Tuning a nanobody against SdhE

The target is the FAD assembly factor SdhE from an Alphaproteobacteria bacterium.

Target sequence: MNTAHSEDVESRRKRLRFRSHYRGMKEMDLLMGSFAVSHIDEFGHEQLDFYEALLDADDLDVWSWITGKPAPNDFDTPVLQMIRDFKFYEHNN

Starting nanobody, numbered sequentially along the chain: QVQLVESGGGLVQVGGSLRLSCVVSGSVSNLLFMGWYRQAPGKRREMVADINLLGDTFYAGSVKGRFTISRDNAKKTSYLQMNNVKPEDTGVYYCRLDGNRAYWGQGTQVTVSS

Backbone model:
Amino acid sequence: MNTAHSEDVESRRKRLRFRSHYRGMKEMDLLMGSFAVSHIDEFGHEQLDFYEALLDADDLDVWSWITGKPAPNDFDTPVLQMIRDFKFYEHNN
Amino acid sequence: QVQLVESGGGLVQVGGSLRLSCVVSGSVSNLLFMGWYRQAPGKRREMVADINLLGDTFYAGSVKGRFTISRDNAKKTSYLQMNNVKPEDTGVYYCRLDGNRAYWGQGTQVTVSS
């Protein structure tokens, strides 16, 4: 989904960063929250469109695409691949 | 069943004011963000305003200083106060709720006339 953008990019990053930490599924909170901390400041509006679409989707569906199932074409984007490749640790000892 | 019901749309004169309301009914896991998007004819849908459960507000640059979003958590309601409206504010305004996924209302028409 492409959204027209009069919101400045820093405001959009802040808003989507907040959404990343509060998914309501423990695995997604940790993964998406950590991913946002590491990557969202480098995203422009196009990448944020892809990312926001993932945040808008059902968390179980997104989790399945991250953990091995193919994603639908609309969600099979470079941002999804970045999340799949993201090295996060459940804890550091 | 989650339902979002918008109200308050209609015709408003340039420079005037209008207040939109969105009531959430049904069971939803949380009310993380409540917001408003709009779509004008021939244009893409755009974010207008968003407010998170902590009260932080976010606005499109085109409405900043003119529109104010607020929420009443006890009533599960968000409000969009539109002041000093311009012709470019014309469009269908959609209420949006972010919880475990996005939920959308059916939209309410706002038409700004000179």

Every structure here, and every gain, loss or tie in binding, is computed rather than measured.

Does Asp50Gly, in the binder's CDR2, help or harm predicted binding? It harms it greatly. Asp50 lies against the target's Arg15 and forms a salt bridge with it. Glycine has no side chain to do either, and the variant cannot be placed reliably on the target. The starting design remains the reference, the best so far, on which each variant is built and judged.

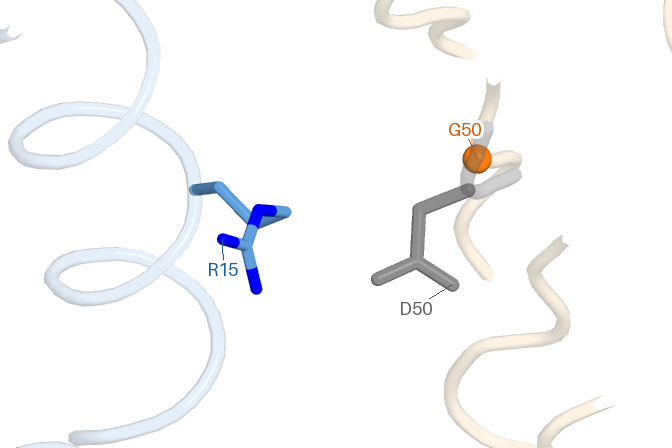
Asp50Gly beside target Arg15, with the old side chain in gray, the new residue in orange and the target's residues in blue. Throughout, dashed lines are the polar contacts of just the one model drawn; the discussion ignores those that don't recur across predictions.

With Phe33Tyr in CDR1, is the binder expected to become less sticky? Yes, less sticky, so the reference stands. Phe33 rests against the target's Arg15, Phe18 and Arg19. The added hydroxyl may be hard to bury there, though the variant gives no dependable pose in which to check.

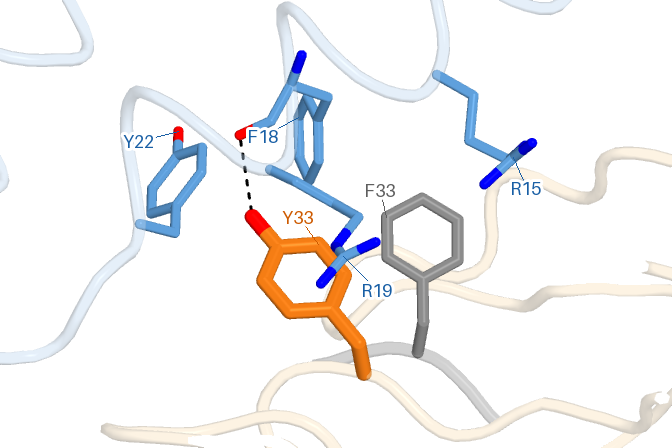
Phe33Tyr with target Arg15, Phe18, Arg19 and Tyr22.

Is the Leu32Tyr variant, also in CDR1, predicted to be a stronger binder? Yes, stronger, and it becomes the reference. Leucine touches the target's Phe18 and Tyr22, while tyrosine here settles on Tyr22 alone. A ring may suit this aromatic patch better than a branched chain.

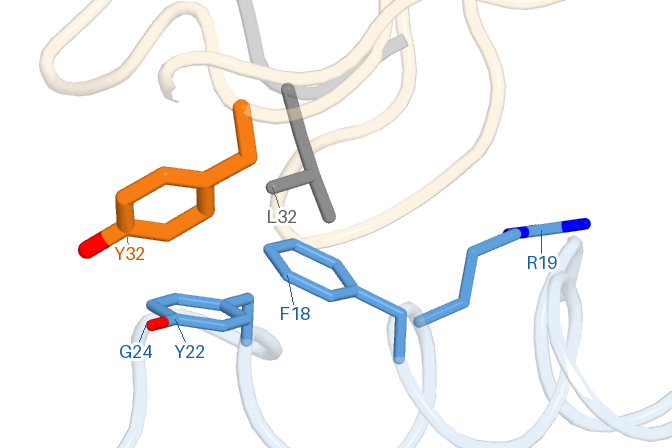
Leu32Tyr with target Phe18, Arg19, Tyr22 and Gly24.

If we introduce Gly99Ser in CDR3, does computed binding go down? No, it holds about steady, and the reference is unchanged. Gly99 only grazes the target's Arg23 and serine makes no lasting contact, so little seems to be at stake.

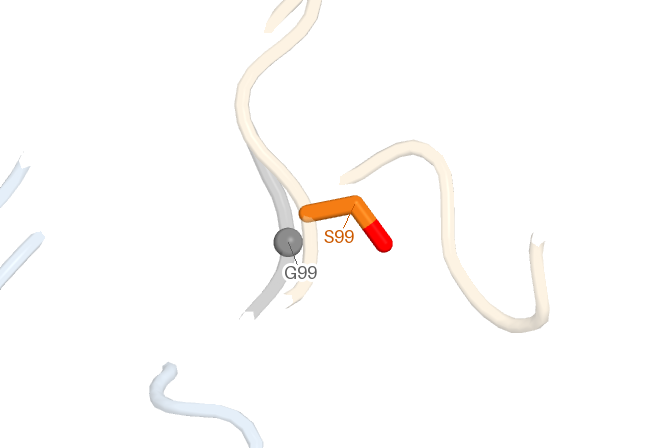
Gly99Ser, with no target residue near enough to draw.

Before Arg101Asn in CDR3 goes on an order sheet, should we expect it to hurt binding? Yes, predicted binding suffers, and Arg101 stays. Arginine brushes the target's Asp56, Ala57 and Asp58, whereas asparagine holds no steady contact. The pose shifts: binder Phe33 reaches target Tyr22, and binder Asp50 switches its salt bridge from Arg15 to Arg19. Hydrogen bonds from framework Tyr37 and Ser62 to target Glu52 and Ser6 disappear. A positive charge near those aspartates may help orient the binder even with little direct contact.

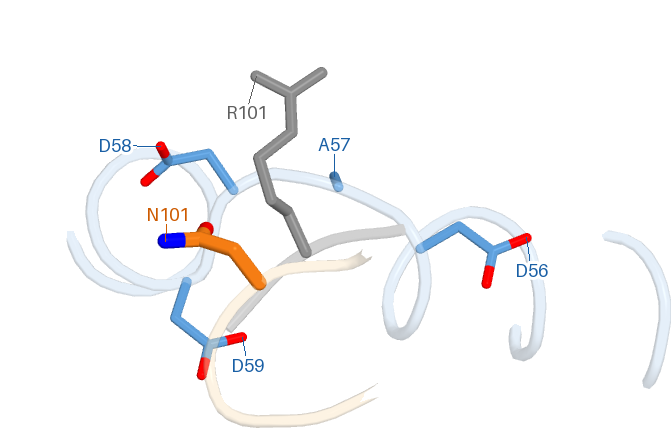
Arg101Asn with target Asp56, Ala57, Asp58 and Asp59.

Given Leu53Met in CDR2 and Ala102Ile in CDR3, would the modelled binder hold on more firmly? Yes, much more firmly, and both mutations enter the reference. Leu53 has no stable contact, but methionine reaches the target's Phe18 and Tyr22, and its flexible, sulfur-bearing chain generally sits well against rings. Ile102 still leans on target Asp56, without alanine's backbone hydrogen bond.

Elsewhere, the binder's own Asp56 gains a salt bridge to target Lys14, while binder Asp50 loses its bridge to Arg15, and Tyr37 and Ser62 lose their hydrogen bonds to target Glu52 and Ser6. Since the mutations arrive together, neither can take the credit alone.

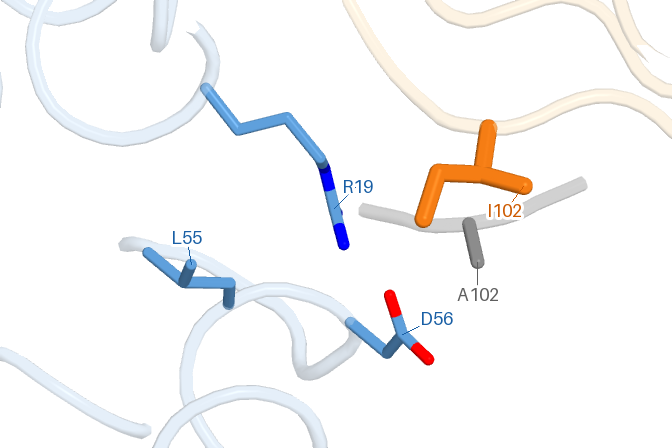
Ala102Ile with target Arg19, Leu55 and Asp56.

Do Asp50Gln and Ile102Val together help or harm predicted binding? They harm it badly, and neither is kept. Gln50 still touches target Arg15 but carries no charge, and the shorter Val102 falls away from target Asp56. Framework Gly61 also loses its backbone hydrogen bond to target Ser6. Lost attraction, lost reach or both could be responsible.

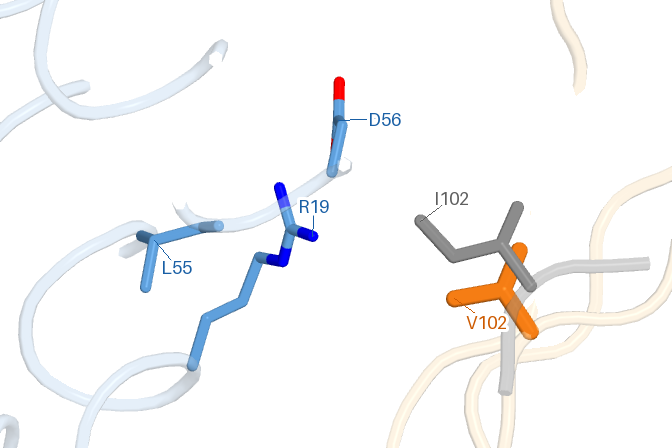
Ile102Val with target Arg19, Leu55 and Asp56.

With Leu54Met in CDR2 and Asp98Ala in CDR3, is the binder expected to become less sticky? Yes, far less, so both are dropped. In the reference, Leu54 lies on target Phe18 and Asp98 forms a salt bridge with target Arg19. The variant has no trustworthy pose. Removing the charge pair is a plausible cause, but the methionine may contribute.

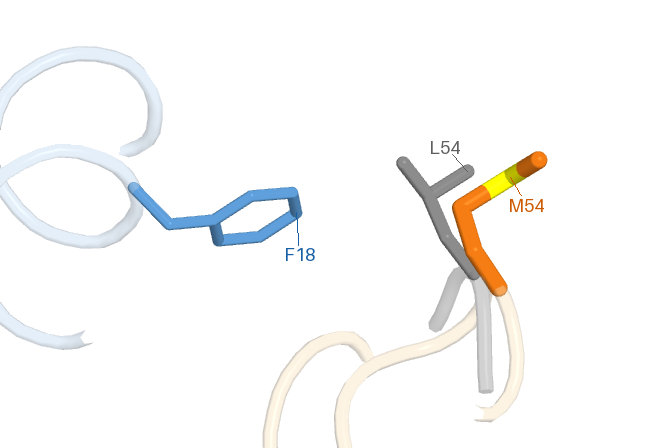
Leu54Met beside target Phe18, with the variant laid onto the earlier design's pose.

Is the Phe33Ala variant predicted to be a stronger binder? No, it is a much weaker one and is set aside. A methyl group replaces the ring that covers target Arg15, Phe18 and Arg19, and no convincing pose emerges. Alanine probably leaves a hollow in the interface.

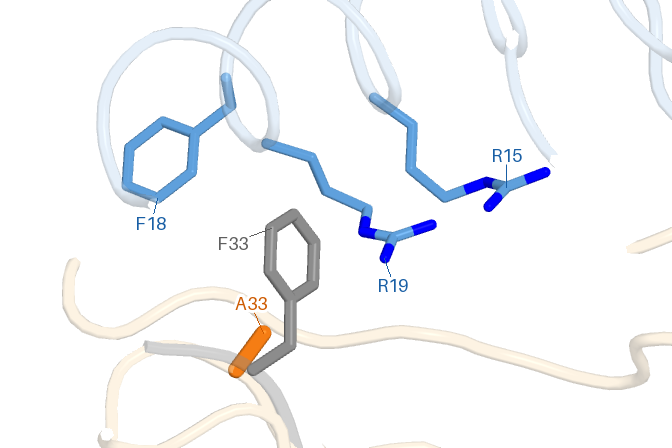
Phe33Ala with target Arg15, Phe18 and Arg19, overlaid on the earlier design's pose.

If we introduce Phe58Gly in CDR2, does computed binding go down? Yes, it drops sharply, so Phe58 stays. Its ring lies against target Lys14 and Arg15, whose long side chains offer nonpolar surface beneath their charged tips. Glycine cannot cover that surface and may loosen the backbone, which could explain why the variant's placement becomes uncertain.

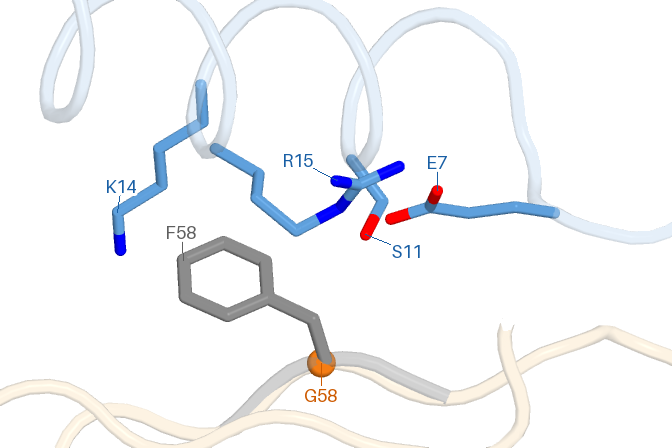
Phe58Gly with target Glu7, Ser11, Lys14 and Arg15, overlaid on the earlier design's pose.

Before ordering Asp50Gly on the current reference, should we expect it to hurt? Yes, predicted binding suffers severely, and the mutation is discarded. Again no reliable pose appears. In this reference Asp50 touches target Arg15 without a salt bridge, so its value seems to go beyond that one bond, perhaps to packing or longer-range attraction.

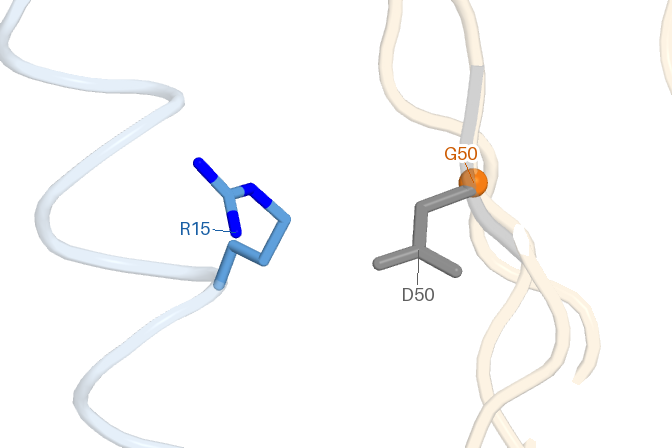
Asp50Gly beside target Arg15, overlaid on the earlier design's pose.

Given Asp56Ser in CDR2 and Asp98Pro in CDR3, would the modelled binder hold on more firmly? No, less firmly, and the reference keeps both aspartates. Their salt bridges to target Lys14 and Arg19 vanish. The binder adopts a different pose, with Ser56 skimming target Phe18 and Pro98 against target Asp56. These contacts apparently fail to replace the charge pairs, though each mutation's share is unknown.

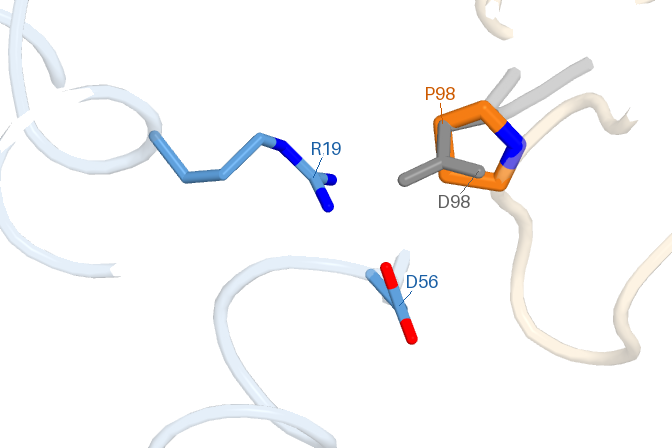
Asp98Pro with target Arg19 and Asp56, with the old binder laid onto the new pose.

Does Phe33Met help or harm predicted binding? It helps, and joins the reference. Methionine keeps the contacts with target Arg15 and Phe18 but lets go of Arg19, and binder Asp50 regains its salt bridge to Arg15. Taken with the tyrosine and alanine results, this suggests that position 33 needs nonpolar bulk, with flexibility perhaps letting the neighboring charges pair up.

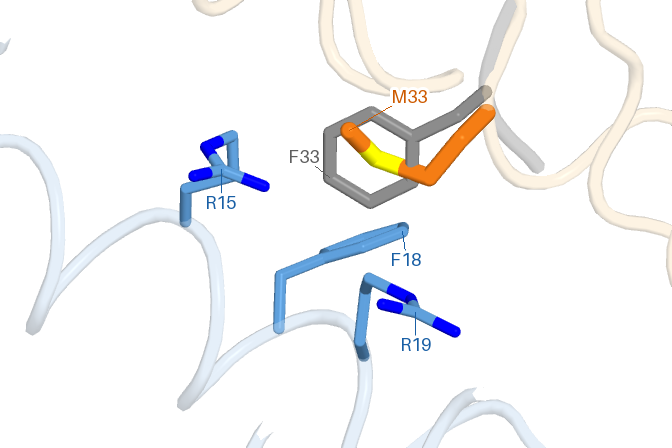
Phe33Met with target Arg15, Phe18 and Arg19.

With Asn52Phe in CDR2, is the binder expected to become less sticky? Yes, much less, so Asn52 stays. Asparagine touches target Phe18, while phenylalanine spreads over Arg15, Phe18 and Arg19. Binder Asp56 and Phe58 now reach Phe18, and Tyr32 hydrogen-bonds to its backbone. However, binder Met33 loses Arg15 and Phe18, and Met53 loses Phe18. The ring seems to win its contacts by displacing better-fitting neighbors.

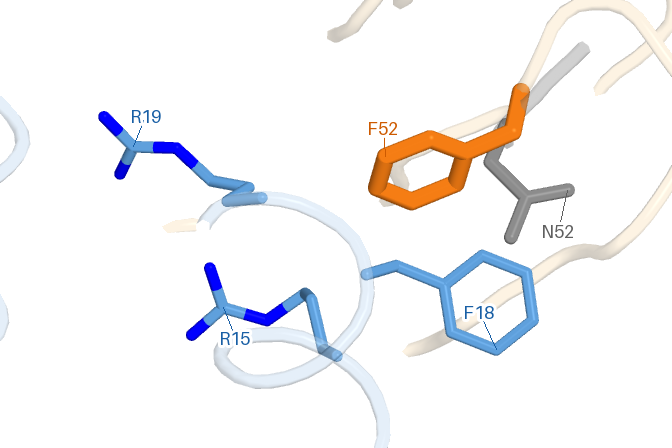
Asn52Phe with target Arg15, Phe18 and Arg19.

Is the variant with Tyr32Gly and Met53Ser predicted to be a stronger binder? No, far weaker, and the reference stands. Both original side chains now lie against target Phe18 and Tyr22, whereas their small replacements only graze Phe18. Binder Met33 also slips off Arg15. Uncovering the aromatic patch is the likely cost, although the two effects cannot be separated.

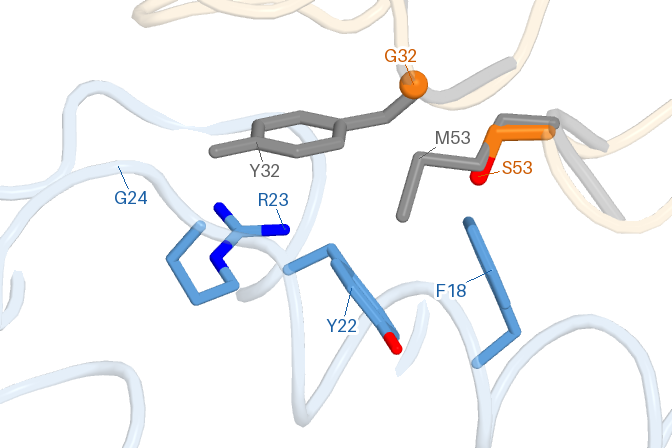
Tyr32Gly and Met53Ser with target Phe18, Tyr22, Arg23 and Gly24.

If we introduce Asn52Gln, does computed binding go down? Yes, steeply, and the mutation is not kept. Glutamine still touches target Phe18 and adds a hydrogen bond to the backbone of Arg15. Yet binder Met33 trades Arg15 for Arg19, Asp50 loses its salt bridge, and Leu54 leaves Phe18. Even one extra methylene appears to disturb the surrounding packing.

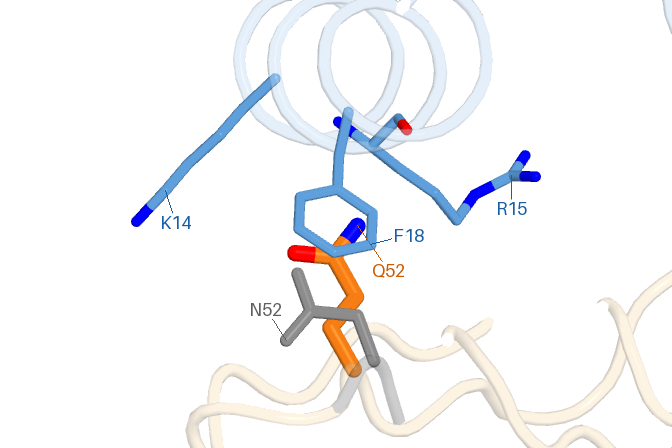
Asn52Gln with target Lys14, Arg15 and Phe18.

The best design carries Leu32Tyr, Phe33Met, Leu53Met and Ala102Ile. It is predicted to bind far better than the start, with a confidently modelled interface.

Final sequence: QVQLVESGGGLVQVGGSLRLSCVVSGSVSNLYMMGWYRQAPGKRREMVADINMLGDTFYAGSVKGRFTISRDNAKKTSYLQMNNVKPEDTGVYYCRLDGNRIYWGQGTQVTVSS

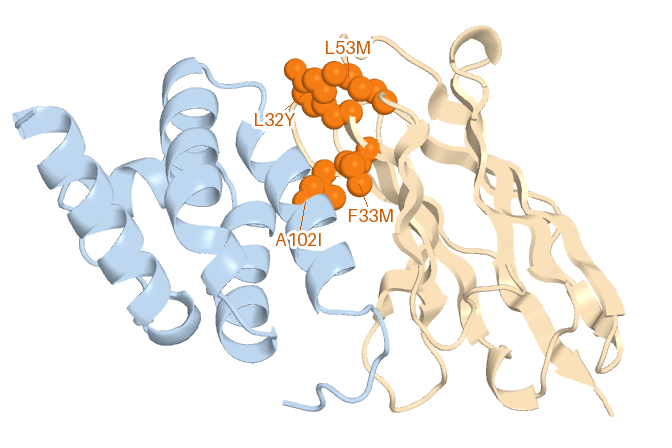
The final complex, with the target pale blue, the binder pale orange and the side chains that differ from the start as orange spheres.

The predictions favor a binder that covers the target's Phe18 and Tyr22 with aromatic or flexible nonpolar side chains, here Tyr32, Met33, Met53 and Leu54, and lays Phe58 against target Lys14 and Arg15. Around this core they favor acidic residues at binder positions 50, 56 and 98, facing target Arg15, Lys14 and Arg19 respectively. Binder Ile102 and a salt bridge from Arg96 engage target Asp56, with Arg101 worth retaining, while framework Gly61 and Ser62 hydrogen-bond to target Ser6.

The predictions disfavor removing those acidic groups or shrinking the packing side chains, though several of these lessons rest on paired mutations. They also disfavor tyrosine at binder position 33 and enlarging Asn52, where new contacts come at the expense of those its neighbors already make.